Client: What is the target, and where does the binder sit?

Consultant: It is a phage lysozyme family protein, or possibly one domain of it. The site spans a helical surface, a neighboring strand and several loops.

Client: Here is the target sequence: MTQIEKNREAFLTMIRVSEGTAATEGYRTLFGGELFSGFTDHPRRIVTRTMNGRSISSSAAGAYQFLKRTWDEIAMRLDLPDFSPKSQDAAALELIRAAGALGDVDAGQFALAVHKVRRIWASLPGAGYGQPEQNLEQLQAAYQAAGGVING

And here is the starting design, a 68-residue minibinder: MSLRELRRRIRRLRNFLRSMDDGPDAADENGEPTSEYASRIPLPPPNDPAHRRRVERRYRRLLRELAR

Folding the sequences together gives this model.
């Protein structure tokens, strides 16, 4: 694998750690933590949870917690064949690219890349959605442990 | 393009159009879209009529191709 490929894999691993979906079953995780079965398509299930005293409903699913509409748009753009781990990884990379952060990941500009994608994943530091946010130092450690390099 | 690929693309476009007609993918207890829904992806707003029309045109084009 090239270092660019290692950085991308490590950044995706970091996001899965941040979202609490790093285990193998993470690719089958609904909003709120329950598991779905099968990878034919996004499960399209709405789950309701209480967060900070408020009820929140969401269709988020998979290792990167894709909303149903977000998944449909990316799957349409990339002509993804299913909701498999490979397809989910490809969709997550497309979100990173669309946010203007993929070149930063490739170049080892970790903090800048996290900043640019912070609004995509609610668990990232600075996301601002009122959900638990992870510590940047812990995420950096997860990225480096997964083989990512940081330049400068 | 294979018939299987054509049918997959038609399904993707239909799913997207249905998703735009559904209620919000993420909502608070009042049924209002949360910022998570609006900002999960750098895309046009969920109800952008121009984007919807572009998808609808492509959908109808592919349906005509399937019917041949």
């Amino acid at each position: 694998m090239t270092q660019i490929e290692k950085n991308r894999e490590a950044f995706l691993t970091m996001i899965r750690v941040s979202e609490g979906t790093a285990a193998t079953e993470g690719y089958r995780t609904l909003f709120g933590g329950e598991l779905f079965s099968g990878f034919t398509d996004h499960p399209r299930r709405i789950v309701t949870r209480t967060m900070n005293g408020r009820s929140i409903s969401s269709s988020a699913a998979g290792a990167y917690q894709f909303l149903k509409r977000t998944w449909d748009e990316i799957a349409m753009r990339l002509d993804l064949p299913d909701f498999s781990p490979k397809s989910q990884d490809a969709a997550a990379l497309e979100l990173i690219r669309a946010a203007g952060a993929l070149g930063d990941v490739d170049a080892g500009q970790f903090a800048l890349a996290v900043h640019k994608v912070r609004r995509i994943w609610a668990s990232l530091p600075g996301a601002g959605y009122g959900q638990p946010e992870q510590n940047l130092e812990q995420l950096q450690a997860a990225y480096q442990a997964a083989g990512g390099v940081i330049n400068g | 393009m294979s018939l299987r690929e054509l049918r997959r693309r038609i399904r993707r476009l239909r799913n997207f159009l249905r998703s735009m007609d559904d209620g919000p993918d993420a909502a608070d207890e009042n049924g209002e879209p949360t910022s998570e829904y609006a900002s999960r992806i750098p895309l046009p707003p969920p109800n952008d009529p121009a984007h919807r029309r572009r998808v609808e045109r492509r959908y109808r084009r592919l349906l005509r191709e399937l019917a041949r």

Consultant: The structures are modeled, so read every effect on binding as a prediction rather than a measurement.

Client: What does I41W do, in the loop after the binder's second helix?

Consultant: Predicted binding is about the same. Ile41 rests against the target's Leu95, whereas tryptophan meets its Ile120. One hydrophobic contact replaces another, and the starting design stays.

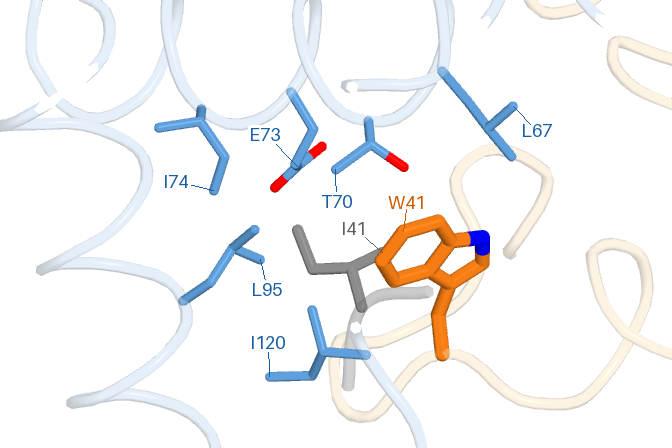
I41W near target Leu95 and Ile120, with the old side chain gray, the new one orange and target residues blue. In every panel, a dashed line is a polar contact in that particular model; the discussion ignores those that don't recur across predictions.

Client: And S39A, in the second helix?

Consultant: The model sees little difference. Ser39 has no steady target contact, and alanine only grazes the target's Ile120. The substitution is not kept here.

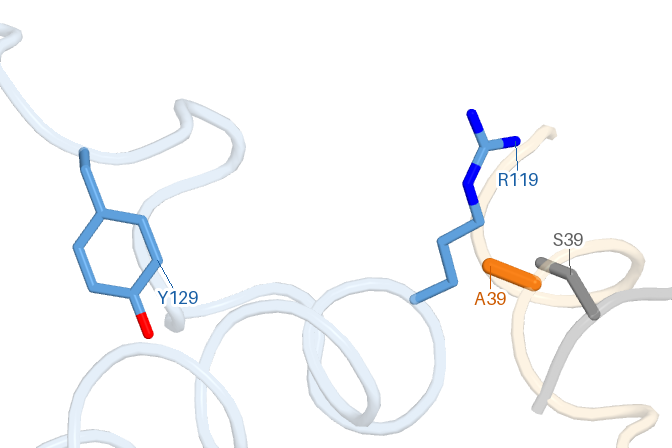
S39A with target Arg119 and Tyr129.

Client: What about D25S, in the loop after the first helix?

Consultant: It is predicted to impair binding. Asp25 forms a salt bridge with the target's Lys68 and hydrogen bonds with the backbone of its Ser59 and Arg69. The variant cannot be placed reliably, but a shorter, uncharged serine probably cannot sustain that network.

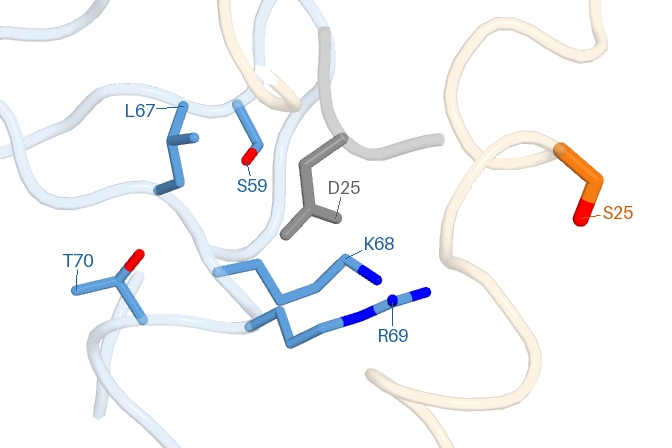
D25S laid onto the earlier design's pose, with target Ser59, Lys68 and Arg69.

Client: How does R12V fare, in the first helix?

Consultant: It leaves predicted binding essentially unchanged. Arg12 touches the target's Ala75 and hydrogen bonds to its Leu80 backbone. Valine lies against target Ala75 and Met76, while the binder's Arg8 picks up a bond to that backbone, which may compensate. Arg12 stays.

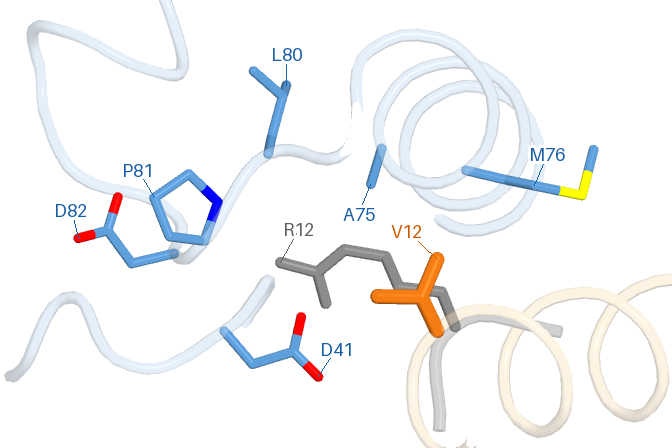
R12V with target Ala75, Met76 and Leu80.

Client: Suppose the loop substitutions D25F, D28S and I41V come together?

Consultant: That variant is less likely to bind, by the model, and has no dependable pose. It removes the carboxylates that pair with the target's Lys68 and Arg54, and shortens the side chain beside its Leu95. Lost charge pairing is a plausible cause, though the substitutions cannot be judged separately.

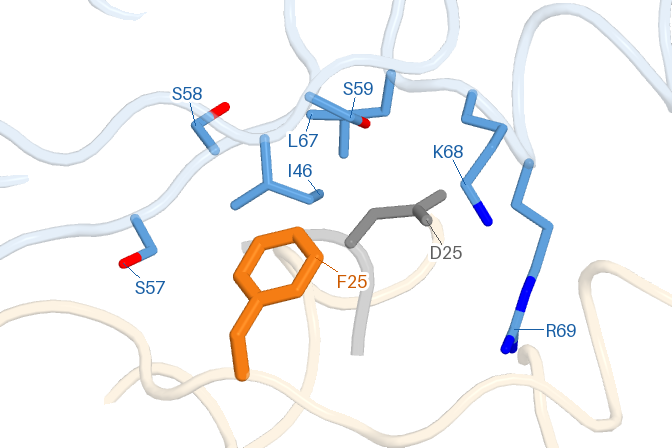
D25F laid onto the earlier design's pose, with target Ser59, Leu67 and Lys68.

Client: What happens with A27V, in the loop after the first helix?

Consultant: It is predicted to improve binding. Alanine and valine both make a backbone hydrogen bond with Ser57 in the target's strand. Branched valine favors an extended backbone, so it may steady that pairing. Nearby, the binder's Asp25 gains a bond to the backbone of target Lys68. This becomes the best design so far.

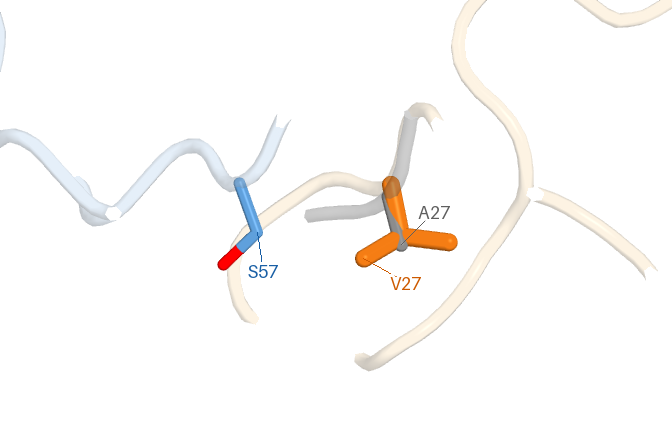
A27V with target Ser57.

Client: With Val27 in place, what does S19A do in the first helix?

Consultant: The variant is far less likely to bind, by the model. Ser19 sits against the target's Arg69 and hydrogen bonds to its Asp72. No reliable pose emerges with alanine, but since only a hydroxyl is removed, that bond appears important.

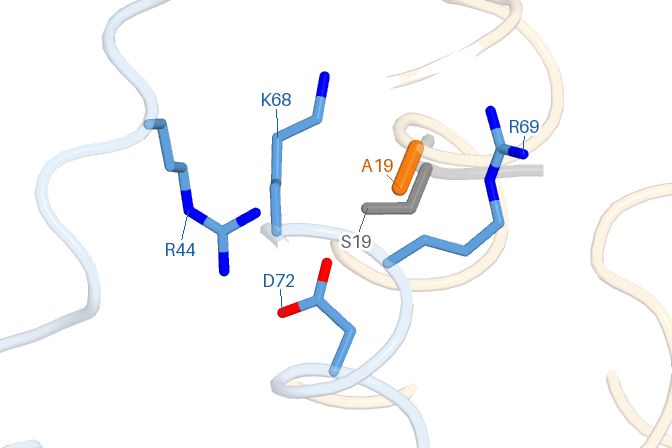
S19A with target Arg69 and Asp72.

Client: And D22N, further along that helix?

Consultant: It is predicted to impair binding severely. Asp22 forms a salt bridge with the target's Lys68, which asparagine scarcely reaches. The two side chains are similar in size, which points to the negative charge as the feature that matters.

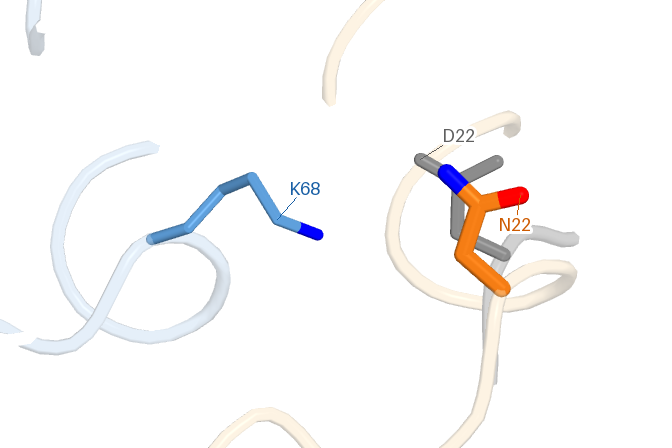
D22N with target Lys68.

Client: What about N15Y in the first helix, with S35F and E36F in the second?

Consultant: Binding becomes much less likely, by the model. Asn15 lies against the target's Arg44, and the binder's Ser35 and Glu36 against its partner's Tyr129. Three aromatic rings may crowd these spots, but without a trustworthy pose the cause stays open.

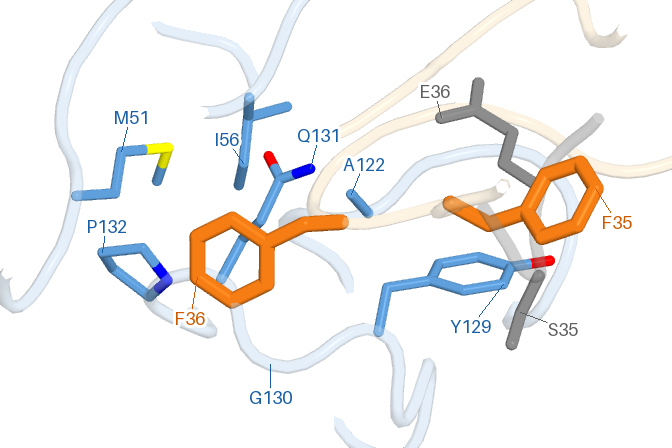
E36F and S35F laid onto the earlier design's pose, with target Ile56, Tyr129 and Gln131.

Client: How do F16V, S39A and Y59L do, one in each helix?

Consultant: Together they are predicted to improve binding. Val16 meets the same target residues as phenylalanine, Asp72, Glu73 and Met76, with less bulk. Ala39 settles against the target's Tyr129, which serine only brushes, and binder position 59 has no steady contact either way. S39A alone is neutral in the starting design, and no single substitution can take the credit. All three join Val27 in the best design so far.

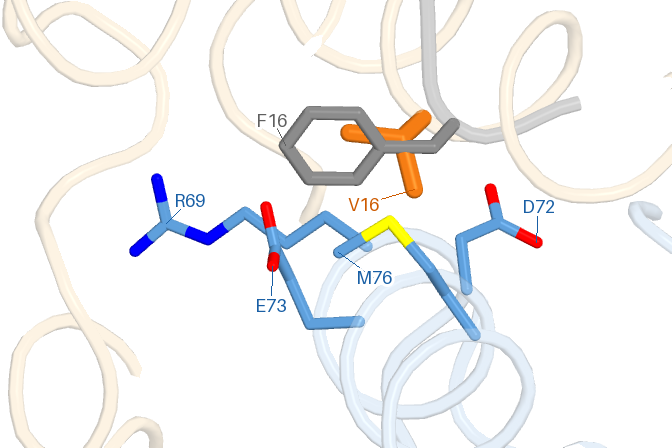
F16V with target Asp72, Glu73 and Met76.

Client: What does R8Y do, early in the first helix?

Consultant: It is predicted to impair binding. Arg8 forms a salt bridge with the target's Asp79 and leans on its Pro81. Tyrosine keeps the proline contact and hydrogen bonds to the target's Leu80 backbone, but that apparently does not make up for the lost charge pair.

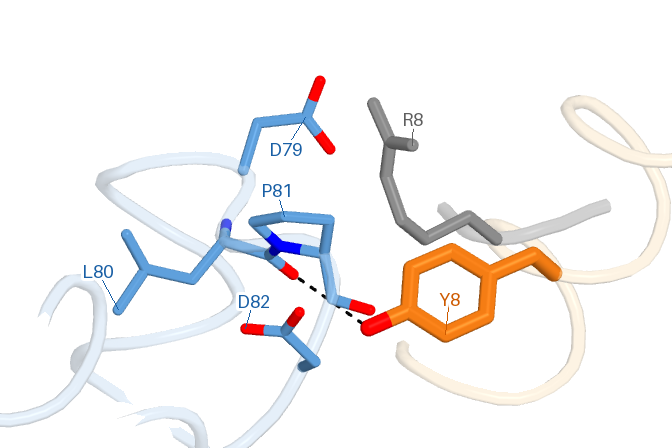
R8Y with target Asp79, Leu80 and Pro81.

Client: And D25W, E36M and I41Y, spanning the second helix and its flanking loops?

Consultant: The model makes this variant far less likely to bind. Trp25 keeps backbone bonding to the target's Ser59 and reaches its Ile46, but loses aspartate's salt bridge to Lys68 and its bonds to the backbone of target Lys68 and Arg69. Met36, like the glutamate before it, makes only glancing contacts, and Tyr41 gives up isoleucine's contact with target Thr70. The lost polar network is a likely contributor, though it is not isolated here.

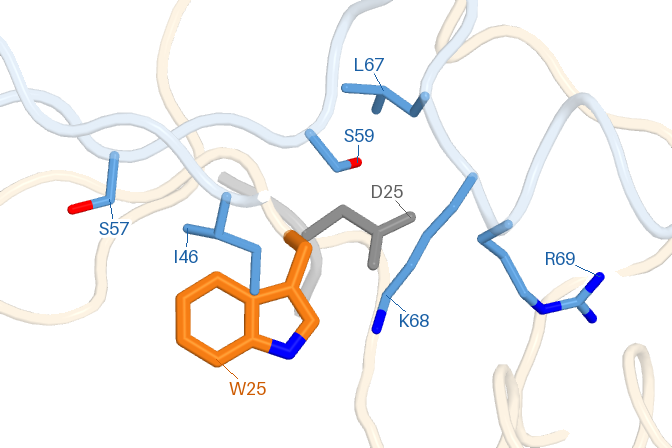
D25W with target Ile46, Ser59, Lys68 and Arg69.

Client: What about L13A, in the first helix?

Consultant: This variant is more likely to bind, by the model. Leu13 presses against the target's Met76, which alanine hardly touches, so the local contact does not explain the gain. Elsewhere, binder Glu29, Leu43 and Pro44 gain contacts with target Ser55, Thr70 and Arg69, respectively, so perhaps the smaller residue lets the binder seat better. Ala13 is carried into the best design so far.

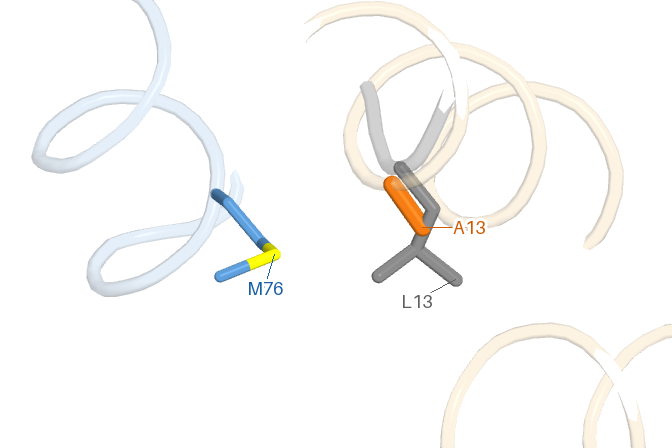
L13A with target Met76.

Client: How does D22K fare on that design?

Consultant: It is predicted to impair binding greatly. The salt bridge with the target's Lys68 disappears, and the new lysine finds no steady partner. The binder's Ser19 also loses its hydrogen bond to Lys68. As with asparagine, the missing negative charge is the likely cause, here possibly compounded by repulsion.

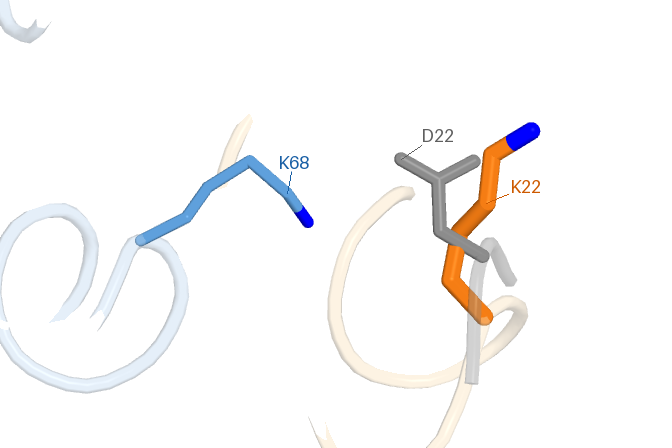
D22K with target Lys68.

Client: And R40Y, just after the second helix?

Consultant: Binding is about as likely as before, by the model. Arg40 has no steady contact in this design, while tyrosine lies against the target's Leu67 and Arg69. The added contact brings no clear benefit, so Arg40 stays.

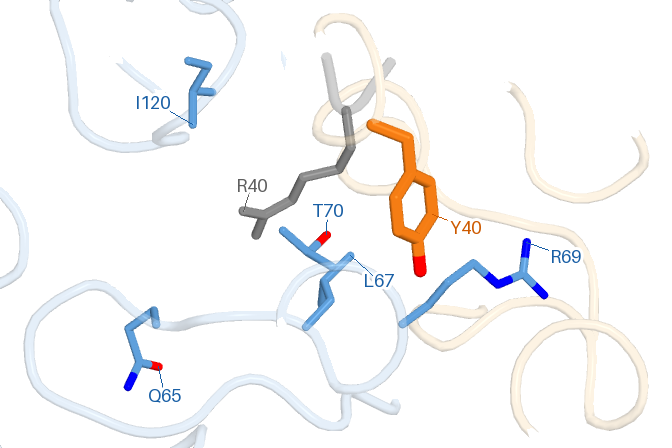
R40Y with target Leu67 and Arg69.

Client: What about E36W in the second helix, L43Q in the following loop and V55F in the third helix?

Consultant: The combination is predicted to impair binding sharply. Trp36 keeps glutamate's contact with the target's Tyr129 and adds its Ile56 and Gln131, while Phe55, like valine, meets target Met76. Gln43 loses leucine's snug fit against target Thr70 and Glu73, and the binder's Glu5 ends up near the like-charged target Asp79. Lost packing, repulsion or added bulk could each contribute.

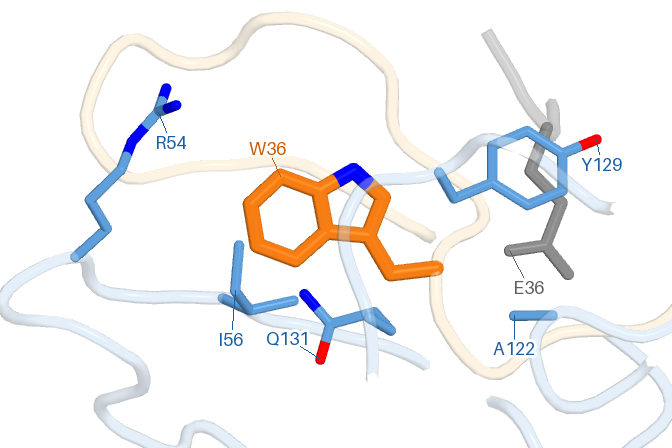
E36W, with the old binder laid onto the new pose, beside target Ile56, Tyr129 and Gln131.

Client: What does D25I do, in the loop after the first helix?

Consultant: It makes binding less likely, by the model. Isoleucine touches the target's Ser58, Ser59 and Lys68, but loses aspartate's hydrogen bonds to Ser59 and to the backbone of Lys68 and Arg69. The binder's Val27 also loses its backbone bond to target Ser57. A hydrophobic side chain seems able to fill the space without anchoring the loop.

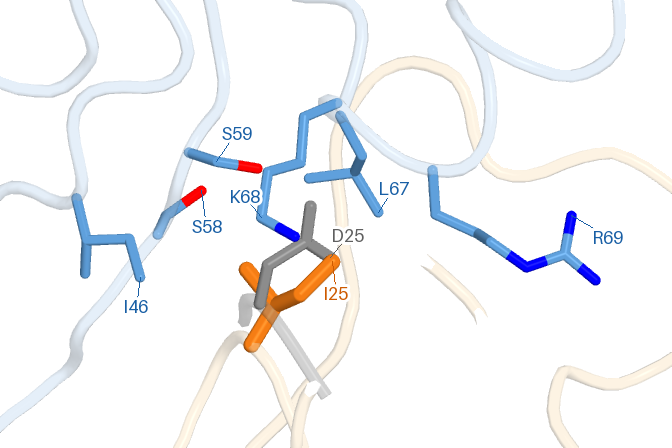
D25I with target Ser58, Ser59, Lys68 and Arg69.

Client: Which design ranks best overall?

Consultant: The one carrying L13A, F16V, A27V, S39A and Y59L. By the model, it is far more likely to bind than the starting design, and its interface is predicted with confidence.

Its sequence is: MSLRELRRRIRRARNVLRSMDDGPDAVDENGEPTSEYAARIPLPPPNDPAHRRRVERRLRRLLRELAR

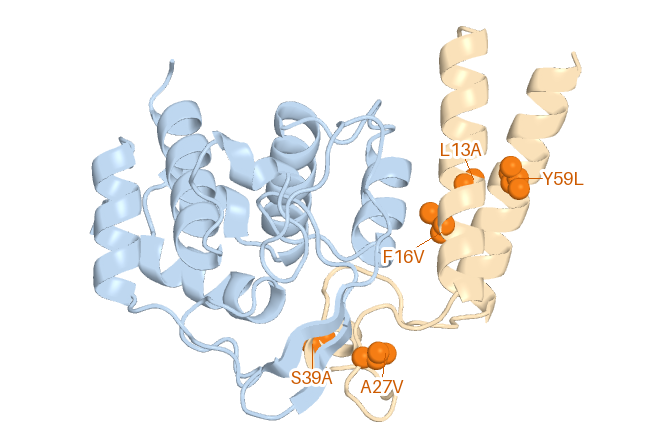
The whole final complex, with the target pale blue, the binder pale orange and side chains that differ from the start as orange spheres.

Client: So what does this target want from a binder?

Consultant: The predictions favor small polar and acidic side chains around the target's Lys68, Arg69 and Asp72. On the binder, that means a hydroxyl at Ser19, a negative charge at Asp22 and a hydrogen-bonding carboxylate at Asp25. They also favor a positive Arg8 facing target Asp79, and valine at binder position 27, where the backbone pairs with the target's strand.

Near the target's Met76, the favored design uses compact nonpolar residues: Ala13 and, with less direct evidence, Val16 and Val55. Binder positions 12, 40 and 41 each tolerate the single substitution tried. The predictions argue against removing or reversing the key charges, or dropping the Ser19 hydroxyl. Adding aromatic bulk for extra contact is also unpromising, since no variant that introduces an aromatic ring is predicted to improve binding.